Designing a minibinder against an LprI-like protein from Advenella kashmirensis

The target is the lysozyme inhibitor LprI-like N-terminal domain-containing protein of Advenella kashmirensis, or possibly one domain of it: MVFAYPGNESYAATQGDMNQAANTDYKKADARLNKVYREVLNKLEASQKTDLKAAQNAWIQYRDLDCKFQSSGAQGGSIQAMLVAGCLTDKTKARADELNTLLQCQEGDVSCVTAP

The starting binder is a helical miniprotein of 87 residues: DDDDAKELAILLYQIYKKLNKAKNTGSDADIDAASDALLEIFSKAYDEQDEDIEEYISQLEEFIADNPRLTKMFRRAGRRVRRRRQQ

The predicted pose of the binder on its target:
């Protein structure tokens, strides 16, 4: 025991579980995004793959910076990492949904980059 | 027990996440989502009369203390649960 906090033992006992829940949530969202991203890449021509990879890298940088910013108000520090992971999770789910729409393109839809 | 603590931790994590998002966006949709997430912890507090759960609720209110809209929503959600339980 590094520190004892009178009156906070039950809350301190759940903090590790909350952080683990946030990390598990994020790992699931990340795995789904990676799967969808690979499926979209497989439908693209070489120049389109290059453009998507550049867009994805820029999006990752944006996501990480924005989640750091959005969680910077959590003074006290004990929950900030949890909130960063929660923010990353939500943005990662939204990006996966966004890319997933490209897997739903109808044949002949000239407005859809992945249309057959 | 250990499973109950983990379930509570998942609930608390989800509540903190939704409160933080509502604080950052200020949108009615995010405030409503945070309100919905609070109903479960308020129900547990009413049903169980557990001092640890009351302490978690106090910490959640402190987390949003600087936000008048969320504080009003938080208190309304608690009143709504008490009202439903008394019917």
């Amino acid at each position: 025991m590094v520190f004892a906090y009178p009156g906070n033992e039950s809350y301190a006992a759940t903090q590790g579980d909350m952080n683990q829940a946030a990390n598990t949530d994020y790992k699931k969202a990340d795995a789904r995004l990676n799967k969808v991203y690979r499926e979209v890449l497989n439908k693209l021509e070489a120049s389109q793959k290059t453009d998507l990879k550049a867009a994805q890298n820029a999006w990752i940088q944006y996501r990480d910076l924005d989640c750091k910013f959005q969680s910077s108000g959590a003074q006290g520090g004990s929950i900030q990492a949890m909130l960063v992971a929660g923010c990353l999770t939500d943005k990662t789910k939204a990006r996966a949904d966004e890319l997933n729409t490209l897997l739903q393109c109808q044949e002949g839809d000239v407005s859809c980059v992945t249309a057959p | 027990d250990d499973d109950d603590a983990k379930e509570l931790a998942i609930l608390l994590y989800q509540i903190y996440k939704k409160l933080n998002k509502a604080k950052n966006t200020g949108s009615d949709a995010d405030i409503d989502a945070a309100s919905d997430a609070l109903l479960e912890i308020f129900s547990k507090a009413y049903d169980e009369q557990d001092e640890d759960i009351e302490e978690y609720i106090s910490q959640l209110e402190e987390f949003i203390a600087d936000n008048p809209r969320l504080t009003k929503m938080f208190r309304r959600a608690g009143r709504r649960v008490r009202r439903r339980r008394q019917q």

The target site is mostly helical, with a hydrophobic patch (M18, A21, A22, M82, L83), the acidic D25 and D90, and a nearby loop around Y11. The binder's first helix lies across it, making contact through A9, I10, L12, Y13, Y16, K17, N20 and N24, while F63 reaches in from the third helix.

All structures and binding outcomes here come from computation, not measurement. Each design alters the parent sequence, meaning the best one so far, and is compared with it. Substitutions always refer to the binder.

What does A9S/K17E do in the first helix? The pair is expected to hurt badly. The serine keeps alanine's contacts with target D17 and M18. Binder K17, however, forms salt bridges with target D25 and D90, and glutamate replaces them with a negative charge near D90. Binder Y13 also loses its hydrogen bond to target D25. Charge repulsion is the likely cause, though neither substitution is tested alone.

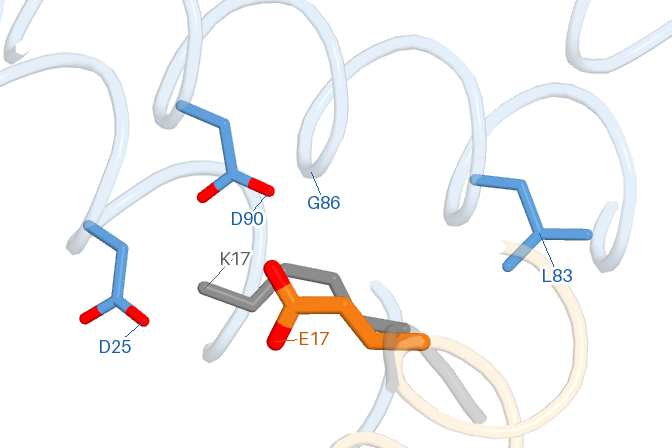
K17E, with the old side chain in gray, the new one in orange, and target D25, L83, G86 and D90 in blue. Dashes in these pictures mark polar contacts in a single prediction; the description keeps to bonds found in a majority of the models.

How does D52T, in the third helix, compare? Predicted affinity is about the same. Aspartate and threonine both only graze target S10, so removing the charge seems to matter little.

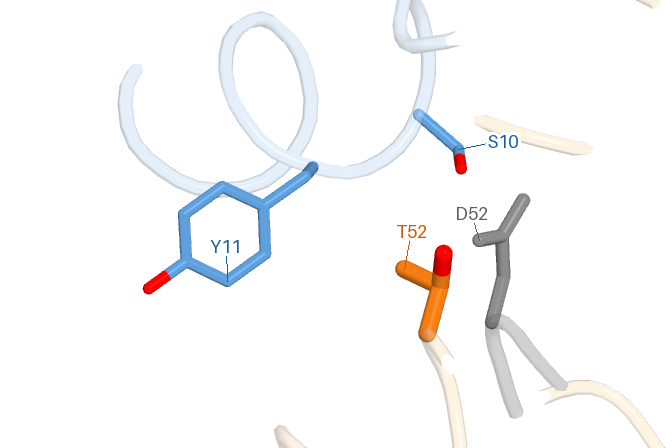
D52T beside target S10 and Y11.

What about E51P/Y56N, in the same helix? This design ranks level with the parent sequence and is not kept. Position 51 makes no lasting target contact with either residue. Binder Y56 skims target S10, Y11 and T14, whereas asparagine hydrogen-bonds to the backbone of target A13. Binder L8 and D52 gain contact with target A12, but binder K17 loses its salt bridge to target D25, so gains and losses may cancel.

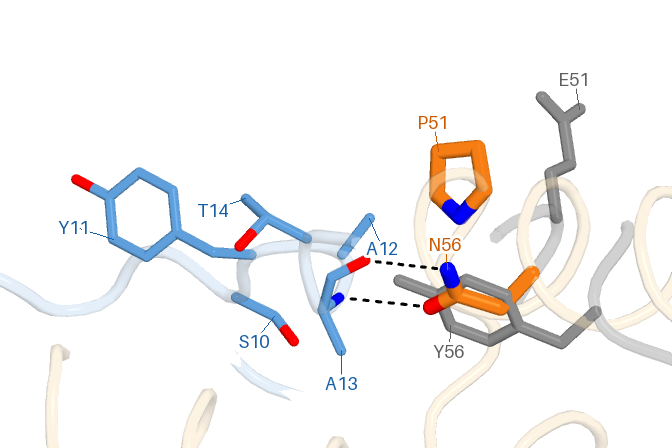
Y56N and E51P with target residues S10 through T14.

How does Y13T/Y56L fare? It is predicted to bind more weakly. Binder Y13 spreads over target A21, A22, D25, M82 and G86 and hydrogen-bonds to D25, while the short threonine reaches only M82. Leucine at 56 settles against target Y11, but the binder shifts and its K17 loses the bridge to target D25. Losing the ring at 13 plausibly costs the most, although the paired change leaves that uncertain.

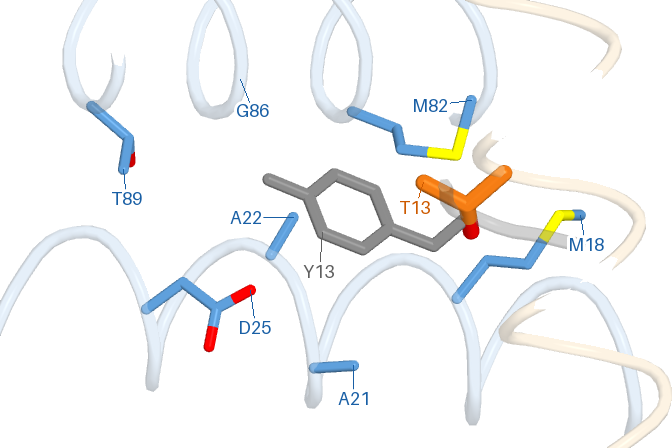
Y13T among target M18, A21, A22, D25, M82 and G86.

What follows from K6Q/F63V? The design ranks far lower, and the binder can no longer be placed reliably on the target. In the parent sequence, K6 on the first helix has no stable target contact, while F63 rests on target L83. Valine may be too short to do the same, or the binder's own fold may suffer, but there are no dependable new contacts to check.

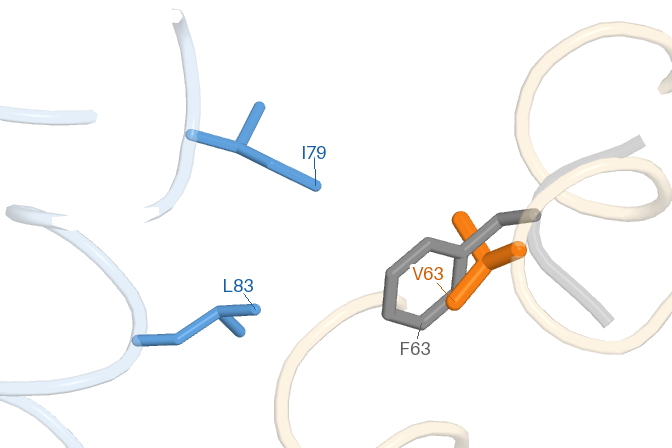
F63V, overlaid on the earlier design's pose, with target I79 and L83.

What does a large aromatic side chain do in D52W? It makes no real difference in silico. Aspartate's faint contact with target S10 gives way to a faint one between tryptophan and target V2. The ring apparently finds nowhere to bury itself.

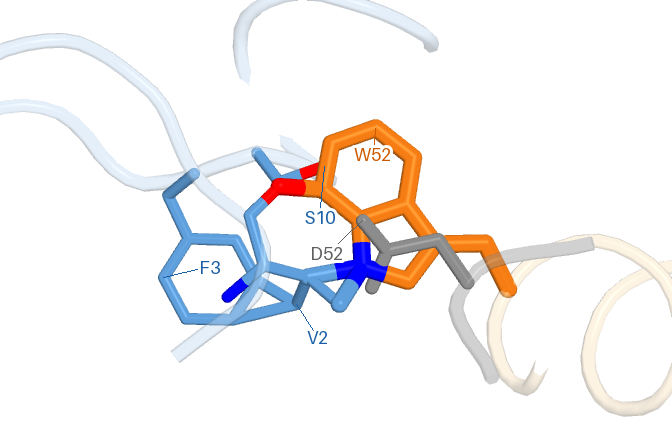
D52W with target V2, F3 and S10.

What happens with Y13I? Predicted affinity is far lower. Isoleucine touches target M18 and M82 but gives up A21, A22 and G86, and it has no hydroxyl to offer D25. Binder K17 also loses its bridge to target D25 and its packing against G86 and D90. This single substitution suggests that hydrophobicity alone is not enough at position 13.

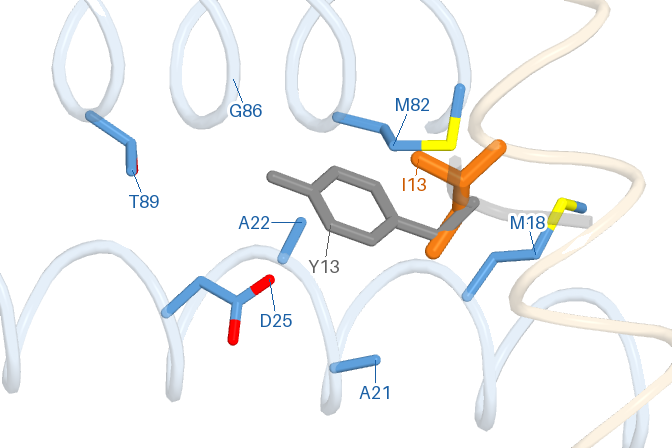
Y13I facing target M18, A21, A22, D25 and M82.

And Y13H, at the same position? It underperforms severely in silico. Histidine is aromatic and can donate a hydrogen bond, yet no trustworthy arrangement of the complex emerges. Taken with threonine and isoleucine, this suggests that tyrosine's length matters, letting it cover the hydrophobic patch and still reach target D25.

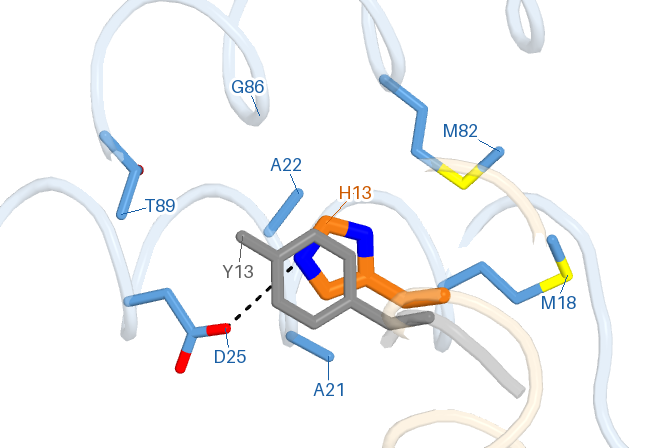
Y13H with target A21, A22, D25, M82 and G86.

How does D52G/Y56N perform? It is predicted to bind more tightly and becomes the parent sequence. Asparagine again swaps tyrosine's glancing contacts for a hydrogen bond to the backbone of target A13, while glycine only brushes target S10 and A12. Binder D4, A5 and L8 now meet target Y11. Since Y56N gives no net gain alongside E51P, glycine may help by leaving the target loop room, or the proline may mask a benefit of asparagine.

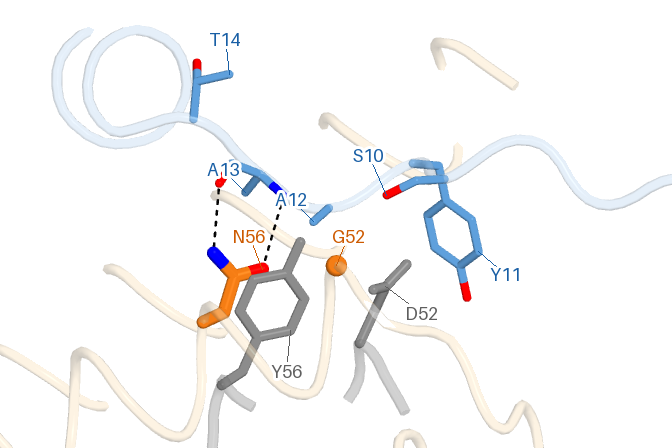
Y56N and D52G alongside target S10, Y11, A12, A13 and T14.

What comes of K17R/N20L in the first helix? This design ranks lower. Arginine keeps lysine's salt bridge to target D90, adds one to D25 and hydrogen-bonds to the backbone of G86. Leucine retains contact with target L83 but cannot make the hydrogen bond that binder N20 now donates to the backbone of target Q70. Binder Y13 also loses its bond to target D25, perhaps through competition with arginine. Either substitution could be responsible.

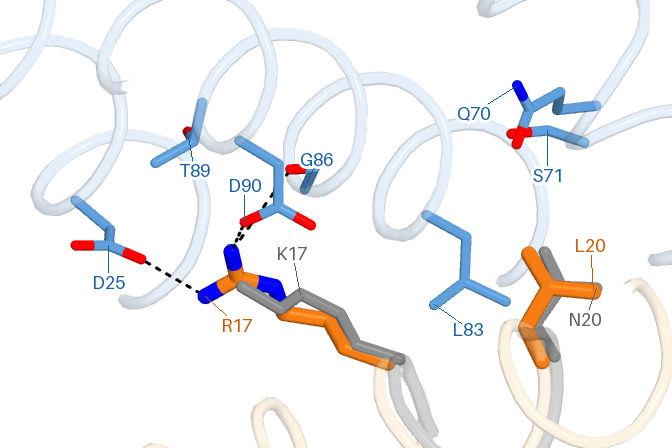
K17R and N20L with target D25, Q70, L83, G86 and D90.

What is the effect of L12R/F63N? The binder is predicted to bind far more weakly, and its position becomes uncertain. In the parent sequence, L12 lies against target M18, and F63 against target I79 and L83. Charged or polar groups are costly to bury on such greasy surfaces, which is a reasonable explanation, although the two effects cannot be separated.

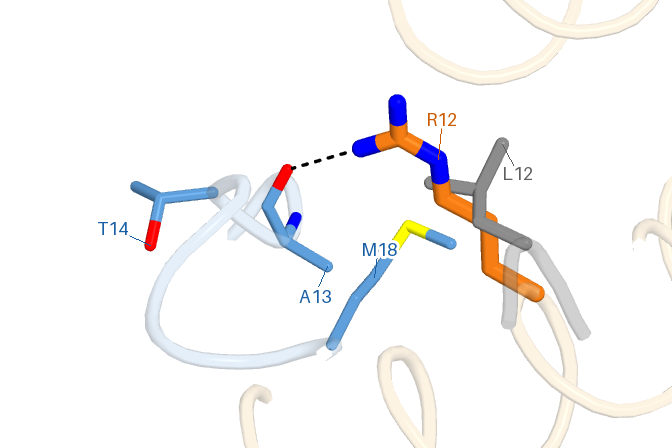
L12R near target A13, T14 and M18.

How does I53V, in the third helix, turn out? The ranking hardly moves. Valine is one carbon smaller than isoleucine and leans on target Y11 just as it does, so that carbon appears dispensable.

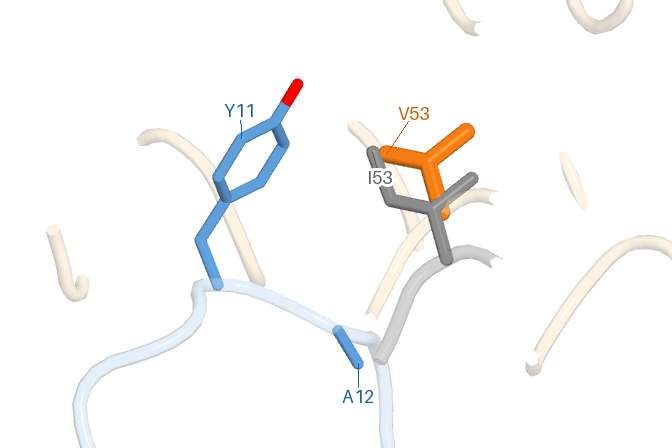
I53V next to target Y11 and A12.

What does A5I/N24K do, toward opposite ends of the first helix? Predicted affinity is essentially unchanged, and the parent sequence stays. Isoleucine keeps alanine's contact with target Y11 and adds D17, while lysine preserves asparagine's hydrogen bond to the backbone of target Q70. Binder Y16 gains target I79, but binder L8 and E48 lose their contacts with target Y11, and binder N20 its bond to target Q70. The exchange looks roughly even.

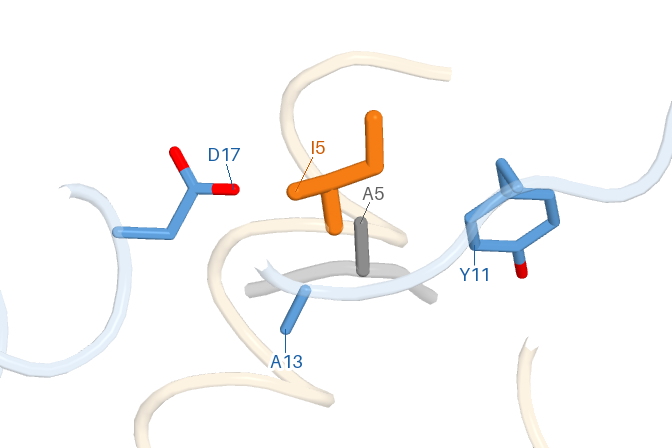
A5I with target Y11, A13 and D17.

Where does I53Q/N56Y land? It underperforms the parent sequence in silico. Glutamine gives up isoleucine's packing against target Y11, and the restored tyrosine loses the hydrogen bond to target A13. The binder shifts, so that its E55 and Q59 meet target Y11 in place of its D4, A5 and L8. Both substitutions may disturb the fit against the loop.

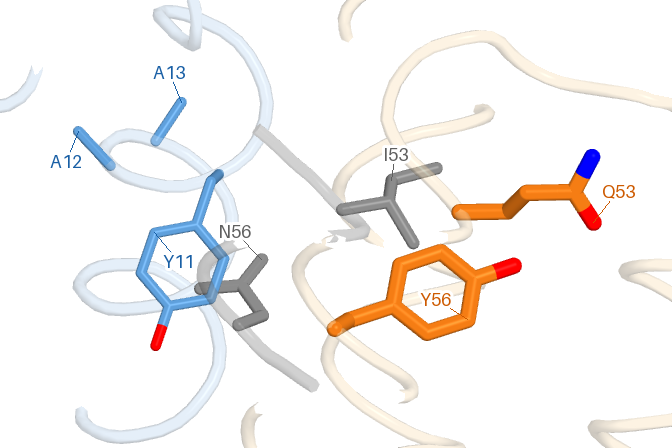
N56Y and I53Q beside target Y11, A12 and A13.

How does K17Y compare? It is expected to help, and it is carried into the parent sequence. Lysine touches target G86 and forms a salt bridge with D90. Tyrosine lies across G86, C87 and D90 and hydrogen-bonds to D90. Because glycine has no side chain, the target helix probably offers a flat spot for the ring, while the hydroxyl still gives the acid a partner. Binder Y13 meanwhile trades target G86 for M18.

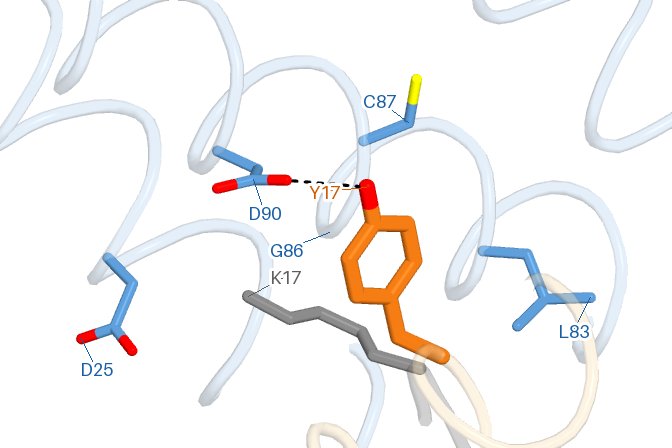
K17Y with target D25, L83, G86, C87 and D90.

What happens when G52V adds a side chain by the target loop? Predicted affinity is lower. Valine presses against target Y11 and A12, which glycine scarcely reaches, but binder N56 loses its hydrogen bond to target A13. The added bulk may hold the loop in a less favorable position.

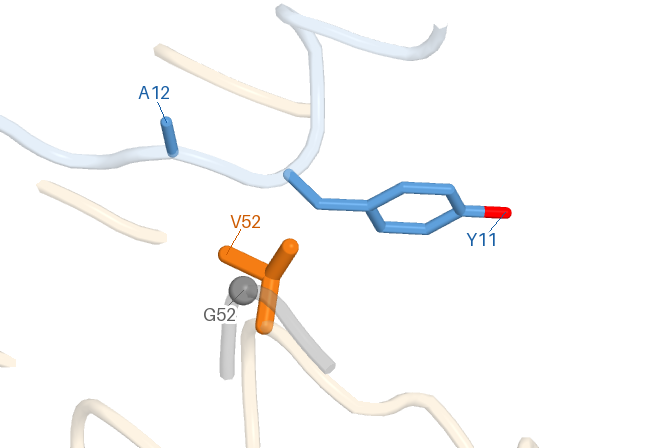
G52V next to target Y11 and A12.

What about the longer side chain of G52L? This design also ranks lower. Leucine gains packing against target S10 and A12, and here the binder's N56 keeps its hydrogen bond, so the contacts alone do not explain the drop. Crowding of the loop would fit both valine and leucine. The earlier tolerance of threonine and tryptophan is relative to aspartate, with Y56 present and the loop less engaged.

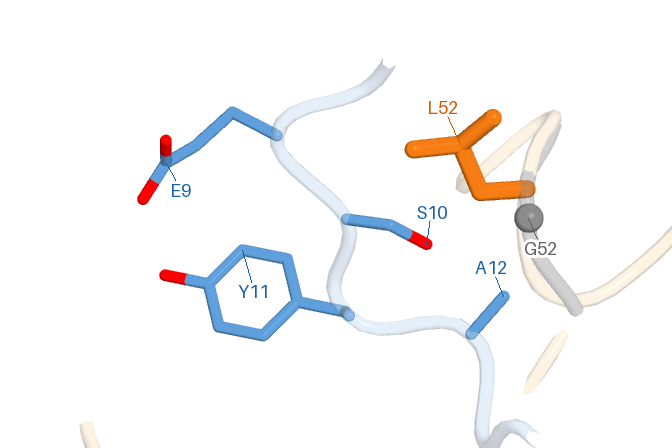
G52L with target E9, S10, Y11 and A12.

How does Y17K/E48D fare? It is predicted to bind more weakly. Lysine restores the salt bridge to target D90 but loses tyrosine's packing against C87 and D90. In the second helix, aspartate at 48 hydrogen-bonds to target Y11, where glutamate has no persistent contact, and the backbone of binder G52 bonds to target S10. Given the result of K17Y alone, losing the ring probably outweighs these additions.

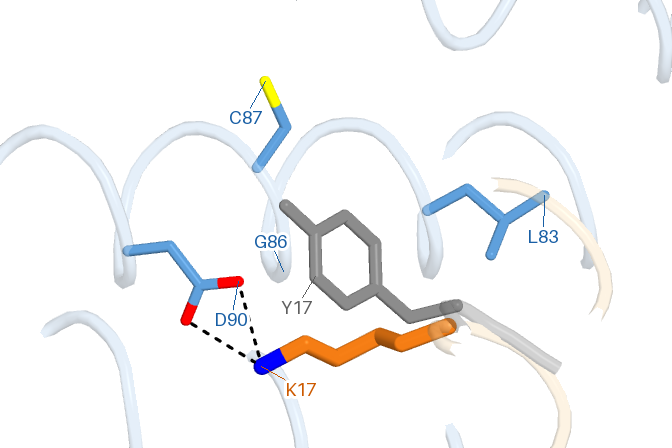
Y17K with target L83, G86, C87 and D90.

The best design overall carries K17Y/D52G/Y56N and ranks far higher than the start, with a confidently predicted interface: DDDDAKELAILLYQIYYKLNKAKNTGSDADIDAASDALLEIFSKAYDEQDEGIEENISQLEEFIADNPRLTKMFRRAGRRVRRRRQQ

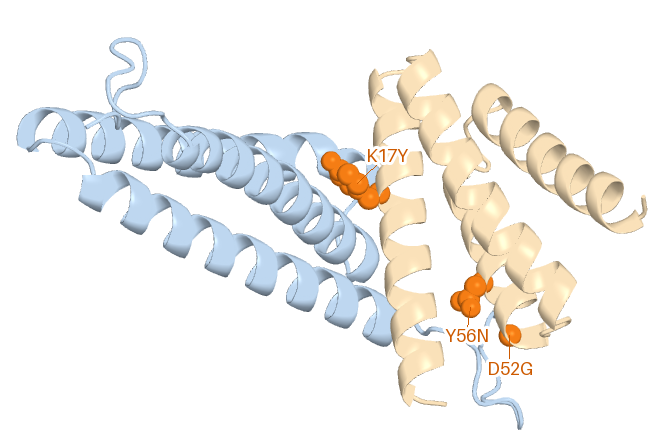
The final complex, with the target in pale blue, the binder in pale orange and the side chains changed by K17Y/D52G/Y56N as orange spheres.

The predictions favor a binder whose first helix carries the interface, with tyrosines at 13 and 17. Each lays a ring on the target and hydrogen-bonds to an acid, target D25 and D90 respectively. Around them, binder A9, L12 and Y16 supply hydrophobic cover for target M18, and binder N20 and N24 donate hydrogen bonds to the backbone of target Q70. At the target loop, the favored combination is glycine at 52, a hydrophobic residue such as isoleucine or valine at 53, and asparagine at 56 to bond with the backbone of target A13, while binder L8 rests on target A12 and A13.

The predictions argue against shorter side chains at 13, and against valine or leucine at 52 once the loop is engaged. With less certainty, because the evidence comes from paired substitutions, they also discourage an acid at 17, a charge at 12, losing the hydrogen-bond donor at 20, and small or polar replacements for binder F63. Added contacts do not reliably raise predicted affinity, so weigh each substitution by what it displaces as well as by what it gains.